Designing a minibinder against a Desulforhabdus response regulator domain

The target is a response regulatory domain-containing protein from Desulforhabdus, possibly just one domain of it. Its site spans helices, strands and loops, with nonpolar Leu84, Ile88, Met91 and Leu100 alongside charged Asp97, Asp98, Arg111 and Glu114.

Target sequence: MLIIEADDLFRRNISERLRLENYEIFEANGETEAKNIIRRTDVDVVLLGLASIKKRGLALLKEIKELRPLTEVILMTPSEGLSLTLSIEGMKLGAFDDLLVPFDMETLLERVEEAFRQKKRKSGRRRSSTEVAEEERSNEDLSGKAKI

The starting design, a 70-residue minibinder, meets it through helices 1 and 3: SEAREELEEAVEDIEEYVEENFSGKQYEEAEEIIEEALEVIAENPDDEEILIKALERVRERFLRLIREAQ

The predicted pose of the binder on its target:
């Protein structure tokens, strides 16, 4: 997964905690580095910090979803000057969620896990509806649980 | 207060989204979020801490509702 955050300490703290959960972590401190990684690597989940780049962050979200439609993006929004309008816009652009900073690390871990499950679900639907239907007929008890 | 105005604006944003995107059960759930927000405003019109917490809760509940609808 990729963490896009300009604050080095905050980015490092998130990265360290996620590595304890055995996630493979790529890090970017800005838009340019993030785009280079997204072009070269098929990442499953992106954490996108909006503290310093608010509207440009939504443009980056849009670019990520255009390049990688199956990649799930979690926005991280500072709580000062909170606006639901920007959060709704992010969701309309395809964000999985928008978390207020500061957040409990448990909340982040839960949402990351949910984002990976969502990506797996979308990848299963795209890969084969026919294959799932055949498995369901042959192995009916496992059809709802055989998602990728 | 600033928190009250922000929470009132959030209610308006929710109403607009719901009118364009939700019906049935999702509409009813969004209305519950709105009703809770309006009740907090009515009971605590000048309590910035309570209003900020309500705004954070309303935001989290509504974004979850959007996520579940997608």
């Amino acid at each position: 997964m990729l963490i896009i955050e300009a604050d080095d300490l905050f980015r490092r703290n998130i990265s360290e905690r996620l590595r304890l959960e055995n996630y493979e972590i790529f890090e970017a401190n800005g838009e340019t580095e993030a785009k280079n990684i997204i072009r070269r690597t098929d990442v499953d989940v992106v954490l996108l910090g909006l503290a310093s780049i608010k509207k440009r962050g939504l443009a980056l979200l849009k670019e990520i979803k255009e390049l990688r439609p199956l990649t799930e993006v979690i926005l991280m929004t500072p709580s000062e000057g909170l606006s639901l309008t920007l959060s709704i816009e992010g969701m309309k652009l395809g964000a999985f969620d928008d978390l207020l900073v500061p957040f409990d690390m448990e909340t982040l871990l839960e949402r990351v896990e949910e984002a990976f499950r969502q990506k797996k679900r979308k990848s299963g639907r795209r890969r084969s509806s026919t294959e799932v239907a055949e498995e369901e007929r042959s192995n009916e008890d496992l059809s709802g649980k055989a998602k990728i | 207060s600033e928190a009250r105005e922000e929470l009132e604006e959030a209610v308006e944003d929710i109403e607009e989204y719901v009118e364009e995107n939700f019906s049935g059960k999702q509409y009813e759930e969004a209305e519950e979020i709105i009703e809770e927000a309006l009740e907090v405003i009515a009971e605590n019109p000048d309590d910035e801490e309570i209003l900020i917490k309500a705004l954070e809760r309303v935001r989290e509940r509504f974004l979850r509702l959007i996520r579940e609808a997608q």

Every structure here is computed, and every binding outcome is inferred from those models, never measured. Replaced residues are the binder's, and their partners the target's. Each variant builds on the current lead, initially the starting design.

1. Q: Ile14Leu alters a helix 1 residue resting against Leu84. Where is this variant predicted to land relative to the current lead? A: Far below it. No reliable pose emerges. Both side chains are nonpolar, so the fit probably depends on isoleucine's branching.

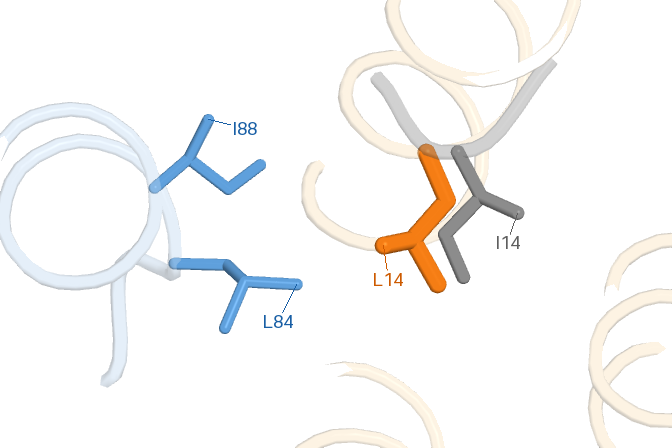
Ile14Leu near Leu84 and Ile88, with the old side chain gray, the new one orange and target residues blue. Dashes in these pictures mark polar contacts in a single prediction; only those that persist from model to model count as bonds in the text.

2. Q: Ala10 touches Leu84, and Glu60 in helix 3 forms a salt bridge with Arg111. Is Ala10Arg with Glu60Gln a predicted improvement? A: No, roughly equal, so the lead stays. In a shifted pose, Arg10 still meets Leu84 and Gln60 hydrogen-bonds to Arg111, suggesting a neutral partner can serve there.

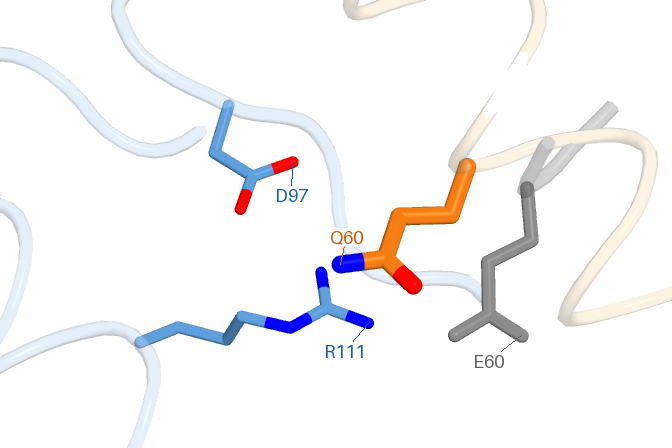
Glu60Gln beside target Asp97 and Arg111.

3. Q: In helix 1, Glu9 grazes Thr85, while Asp13 hydrogen-bonds to its side chain and backbone. Is the Glu9Asp, Asp13Asn variant a stronger binder in the model? A: No, far weaker, with no dependable pose. Asparagine's neutral amide may accept those bonds less well, but neither replacement is tested alone.

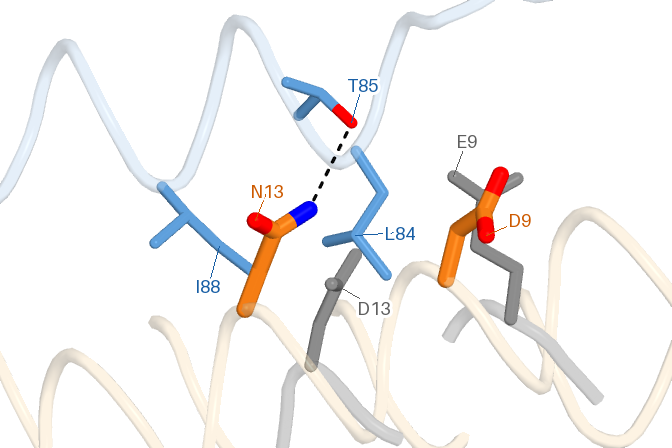
Glu9Asp and Asp13Asn near target Leu84, Thr85 and Ile88.

4. Q: Tyr17 lies against Ile88 and Lys92, and Phe62 against Ile88. Where do predictions place Tyr17Arg with Phe62Leu? A: Far below the lead. The binder shifts, Arg17 moves to Leu84, and Leu62 has no lasting contact. Removing both aromatic rings likely leaves Ile88 less well covered, although Leu63 and Ile66 now reach it.

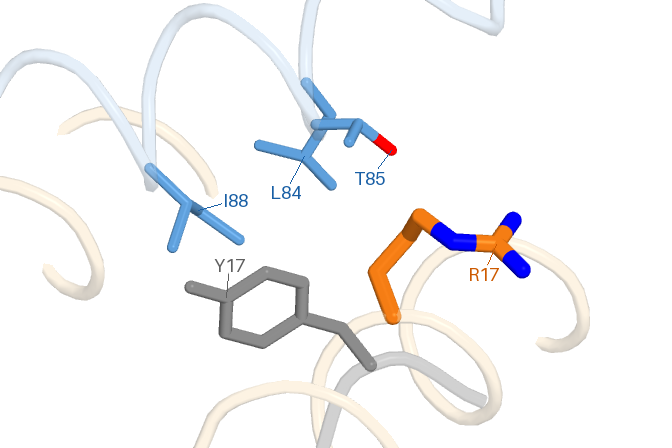
Tyr17Arg with target Leu84, Thr85 and Ile88, the old binder overlaid on the new pose.

5. Q: Arg59 in helix 3 contacts Leu82, Leu84 and Leu100, hydrogen-bonds to Ser87 and the Asp98 backbone, and pairs with Asp98's charge. Glu60 pairs with Arg111. Is Arg59Ala with Glu60Asn expected to improve on the lead? A: No, a step backward. After a shift, Ala59 touches Leu84 and Ile88, and Asn60 only brushes Leu100. Losing both salt bridges plausibly contributes.

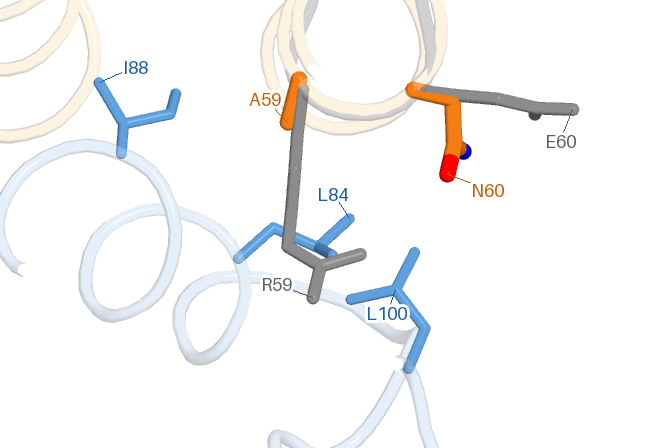
Arg59Ala and Glu60Asn with target Leu84, Ile88 and Leu100, the old binder overlaid on the new pose.

6. Q: Ala10Thr and Asp13Gln change a Leu84 contact and Thr85's hydrogen-bond partner. Is stronger binding predicted? A: No, weaker. The pose moves, Thr10 scarcely reaches Leu84, and Gln13 rests on Leu84 without bonding to Thr85. Arg59 also loses its bond to the Asp98 backbone, so the cost may extend to helix 3.

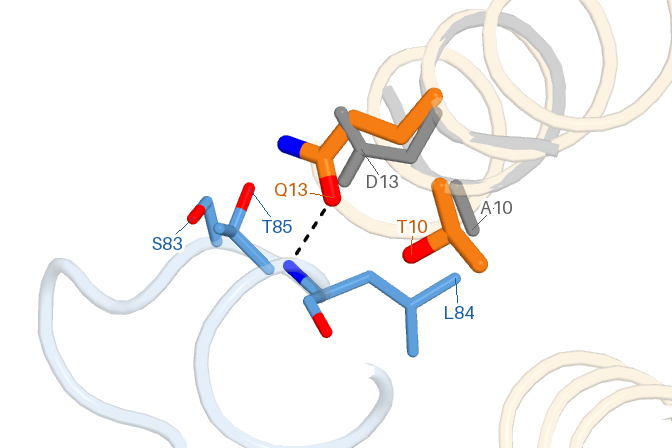
Ala10Thr and Asp13Gln with target Ser83, Leu84 and Thr85, the old binder overlaid on the new pose.

7. Q: Tyr17 covers Ile88 and Lys92, while terminal Gln70 skims Met91 and Ala95. Where does Tyr17His with Gln70Asn land in the predictions? A: Far below the lead. His17 keeps both partners and Asn70 hydrogen-bonds to the Met91 backbone, so the contacts do not readily explain the drop.

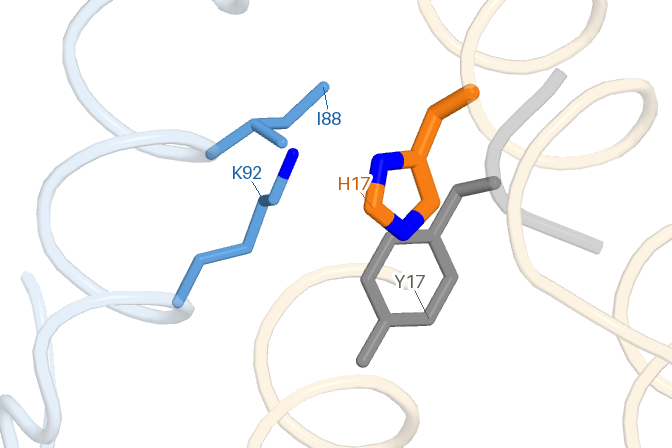
Tyr17His against target Ile88 and Lys92.

8. Q: Arg59Asn replaces only the long side chain bonded to Ser87 and Asp98. Is it a predicted improvement? A: No, a large step backward, without a trustworthy pose. Short, neutral asparagine probably supplies neither arginine's reach nor much packing against the surrounding leucines.

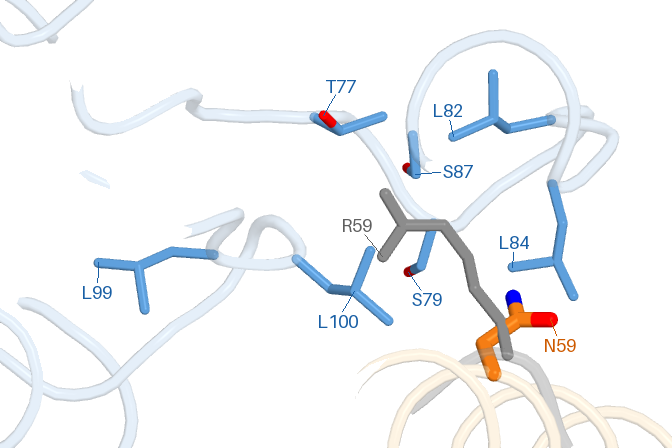
Arg59Asn among target Leu82, Leu84, Ser87 and Leu100.

9. Q: Phe62 touches Ile88. Arg67, late in helix 3, lies on Phe96 and forms salt bridges with Asp97 and Glu114, close to like-charged Arg111. Is Phe62Ile with Arg67Tyr expected to bind more strongly? A: No, far more weakly, and its placement is uncertain. The lost ring, the lost charge or both could be responsible.

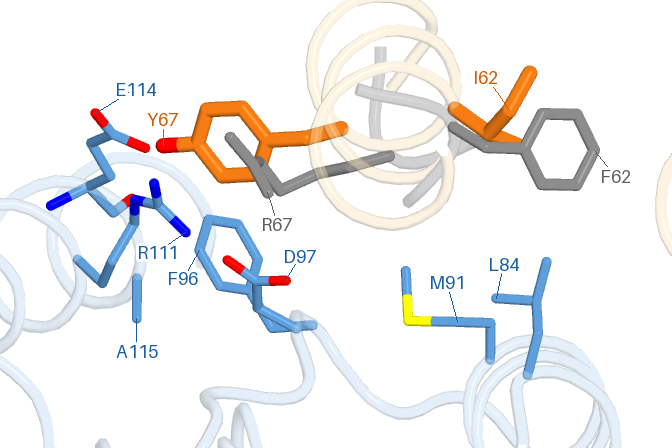
Phe62Ile and Arg67Tyr overlaid on the earlier pose, near target Leu84, Phe96, Asp97 and Glu114.

10. Q: Arg59Leu puts a nonpolar residue where arginine meets three leucines, Ser87 and Asp98. Where is it predicted to land? A: Below the lead. The binder shifts, and Leu59 nestles against Leu84, Ser87 and Ile88. Hydrophobic packing apparently cannot make up for arginine's polar bonds.

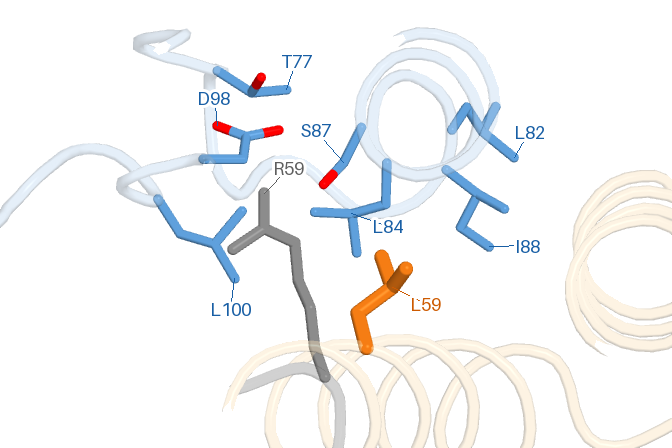
Arg59Leu among target Leu84, Ser87, Ile88 and Asp98.

11. Q: Asp13 bonds to Thr85, and Arg67 to Asp97 and Glu114. Does the model rate Asp13Glu with Arg67Lys an improvement? A: No, a large step backward. Glu13 hydrogen-bonds to the Leu84 and Thr85 backbone. Lys67 contacts Met91 and bonds to the Phe96 backbone, but forms neither salt bridge. Preserving charge seemingly does not preserve geometry, and Arg59 loses its Asp98 backbone bond too.

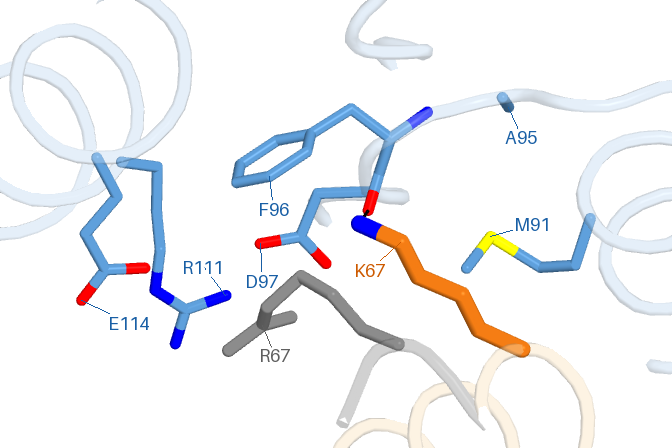
Arg67Lys near target Met91, Phe96, Asp97 and Glu114.

12. Q: In helix 3, Leu55 touches Leu82 and Glu56 touches Leu100. Is Leu55Ile with Glu56Asp a stronger predicted binder? A: No, far weaker, with no convincing pose. Both new residues favor helices less than the old ones, which may matter alongside their altered shapes.

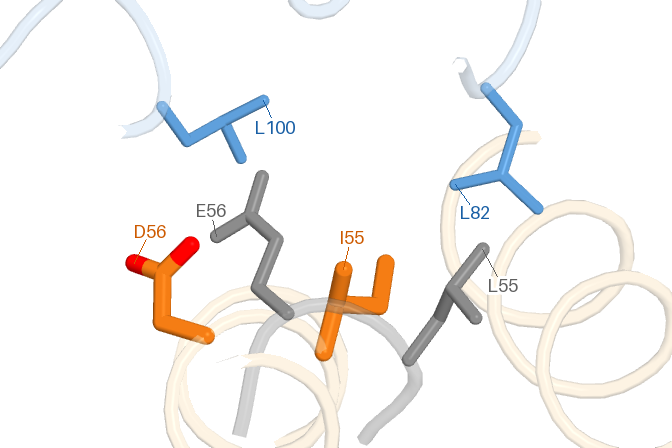
Leu55Ile and Glu56Asp beside target Leu82 and Leu100.

13. Q: Phe62His exchanges the ring resting on Ile88 for a smaller, polar one. Where do predictions put it? A: Far below the lead, with no reliable placement. Together with the leucine and isoleucine variants, this suggests the position needs a large nonpolar ring.

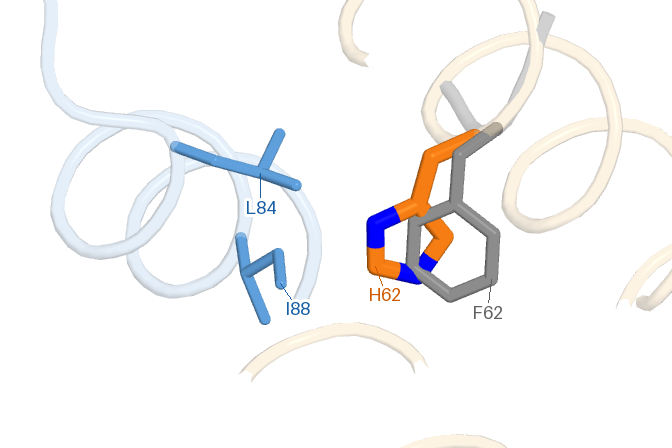
Phe62His overlaid on the earlier pose, near target Leu84 and Ile88.

14. Q: Glu6, early in helix 1, only grazes Leu82. Is Glu6Ser a predicted improvement? A: Yes, an improvement, and it becomes the current lead. Ser6 also just grazes Leu82, so contacts do not explain the gain. Removing a negative charge in the region of target Glu80 might help.

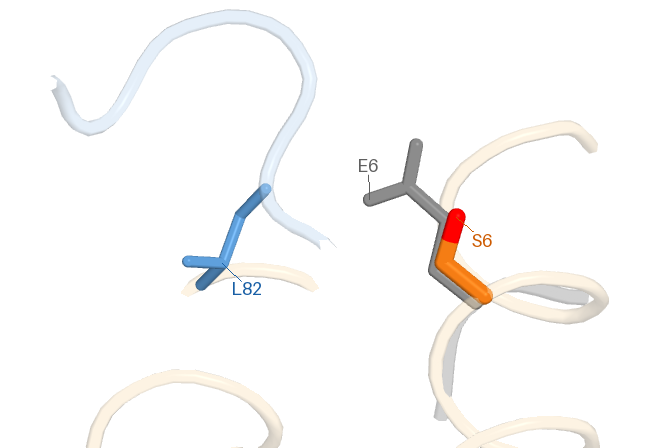
Glu6Ser beside target Leu82.

15. Q: Glu2, at the start of helix 1, has no persistent contact, and Glu60 pairs with Arg111. Is adding Glu2Arg and Glu60His expected to strengthen binding? A: Yes, and both carry forward. Arg2 forms a salt bridge with Glu80, while His60 lies against Arg111 and hydrogen-bonds to it. The pose shifts, and Asp13 trades its Thr85 bonds for contact with Leu84. The new charge pair may help, though neither replacement is isolated.

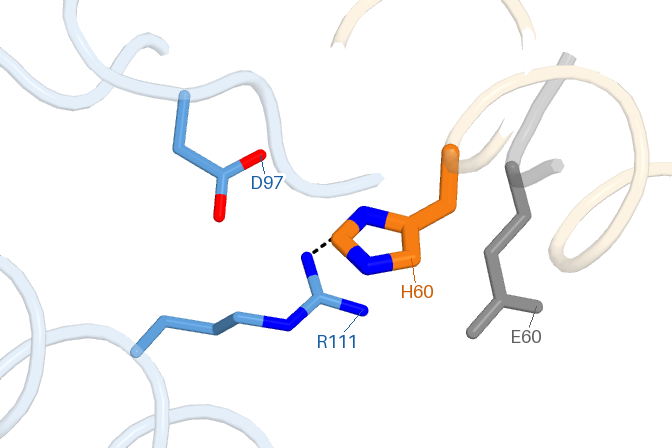
Glu60His beside target Asp97 and Arg111.

16. Q: Ser6 now brushes Ser79, and Glu56 brushes Leu100 and Thr107. Where is Ser6Leu with Glu56Ala predicted to land? A: Above the current lead, which it replaces. Leu6 rests against Glu80 and Ala56 against Leu100. Both residues favor helices and turn glancing contacts into packing, a plausible shared explanation.

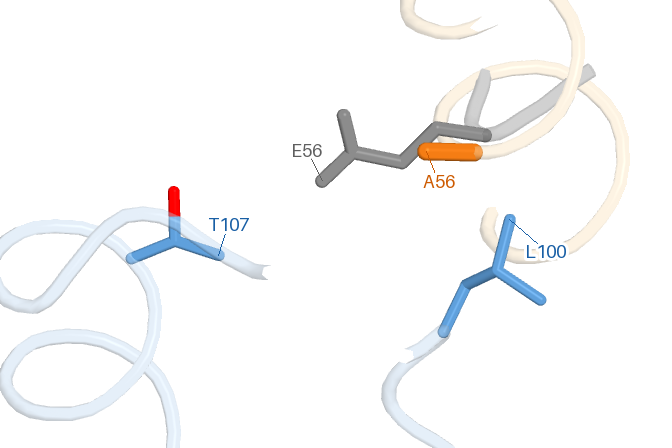
Glu56Ala beside target Leu100 and Thr107.

The best design overall carries Glu2Arg, Glu6Leu, Glu56Ala and Glu60His. It has a confidently modelled interface and is predicted to bind far better than the start.

Final sequence: SRARELLEEAVEDIEEYVEENFSGKQYEEAEEIIEEALEVIAENPDDEEILIKALARVRHRFLRLIREAQ

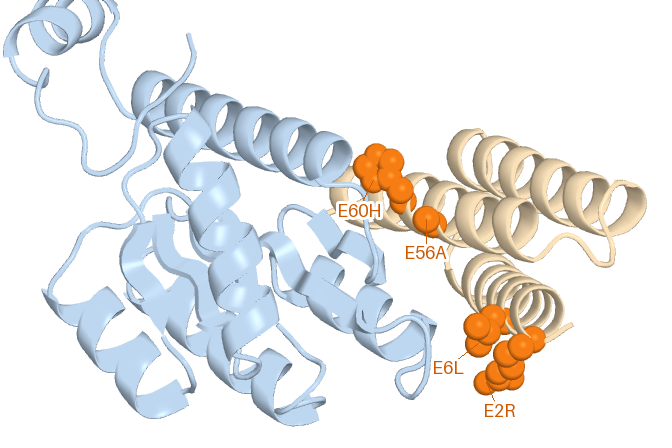
The final complex, with the target pale blue, the binder pale orange and side chains differing from the start as orange spheres.

For this target, the predictions favor nonpolar cover over Leu84, Ile88 and Met91, supplied by binder Ile14, Tyr17, Phe62, Leu63 and Ile66, with Leu55 and Ala56 on Leu100. They favor arginine at binder position 59, long enough to pass the leucines and bond to Ser87 and Asp98. Around this core, they support a positive residue at position 2 facing Glu80, leucine at 6, and a hydrogen-bonding partner for Arg111 at 60, which need not be acidic.

Avoid replacing Ile14, Arg59 or Phe62, where every single replacement tried lowers predicted binding. Keeping Asp13, Tyr17, Leu55 and Arg67 also looks prudent, although that evidence comes only from paired replacements. Even chemically similar side chains can fare poorly in these models.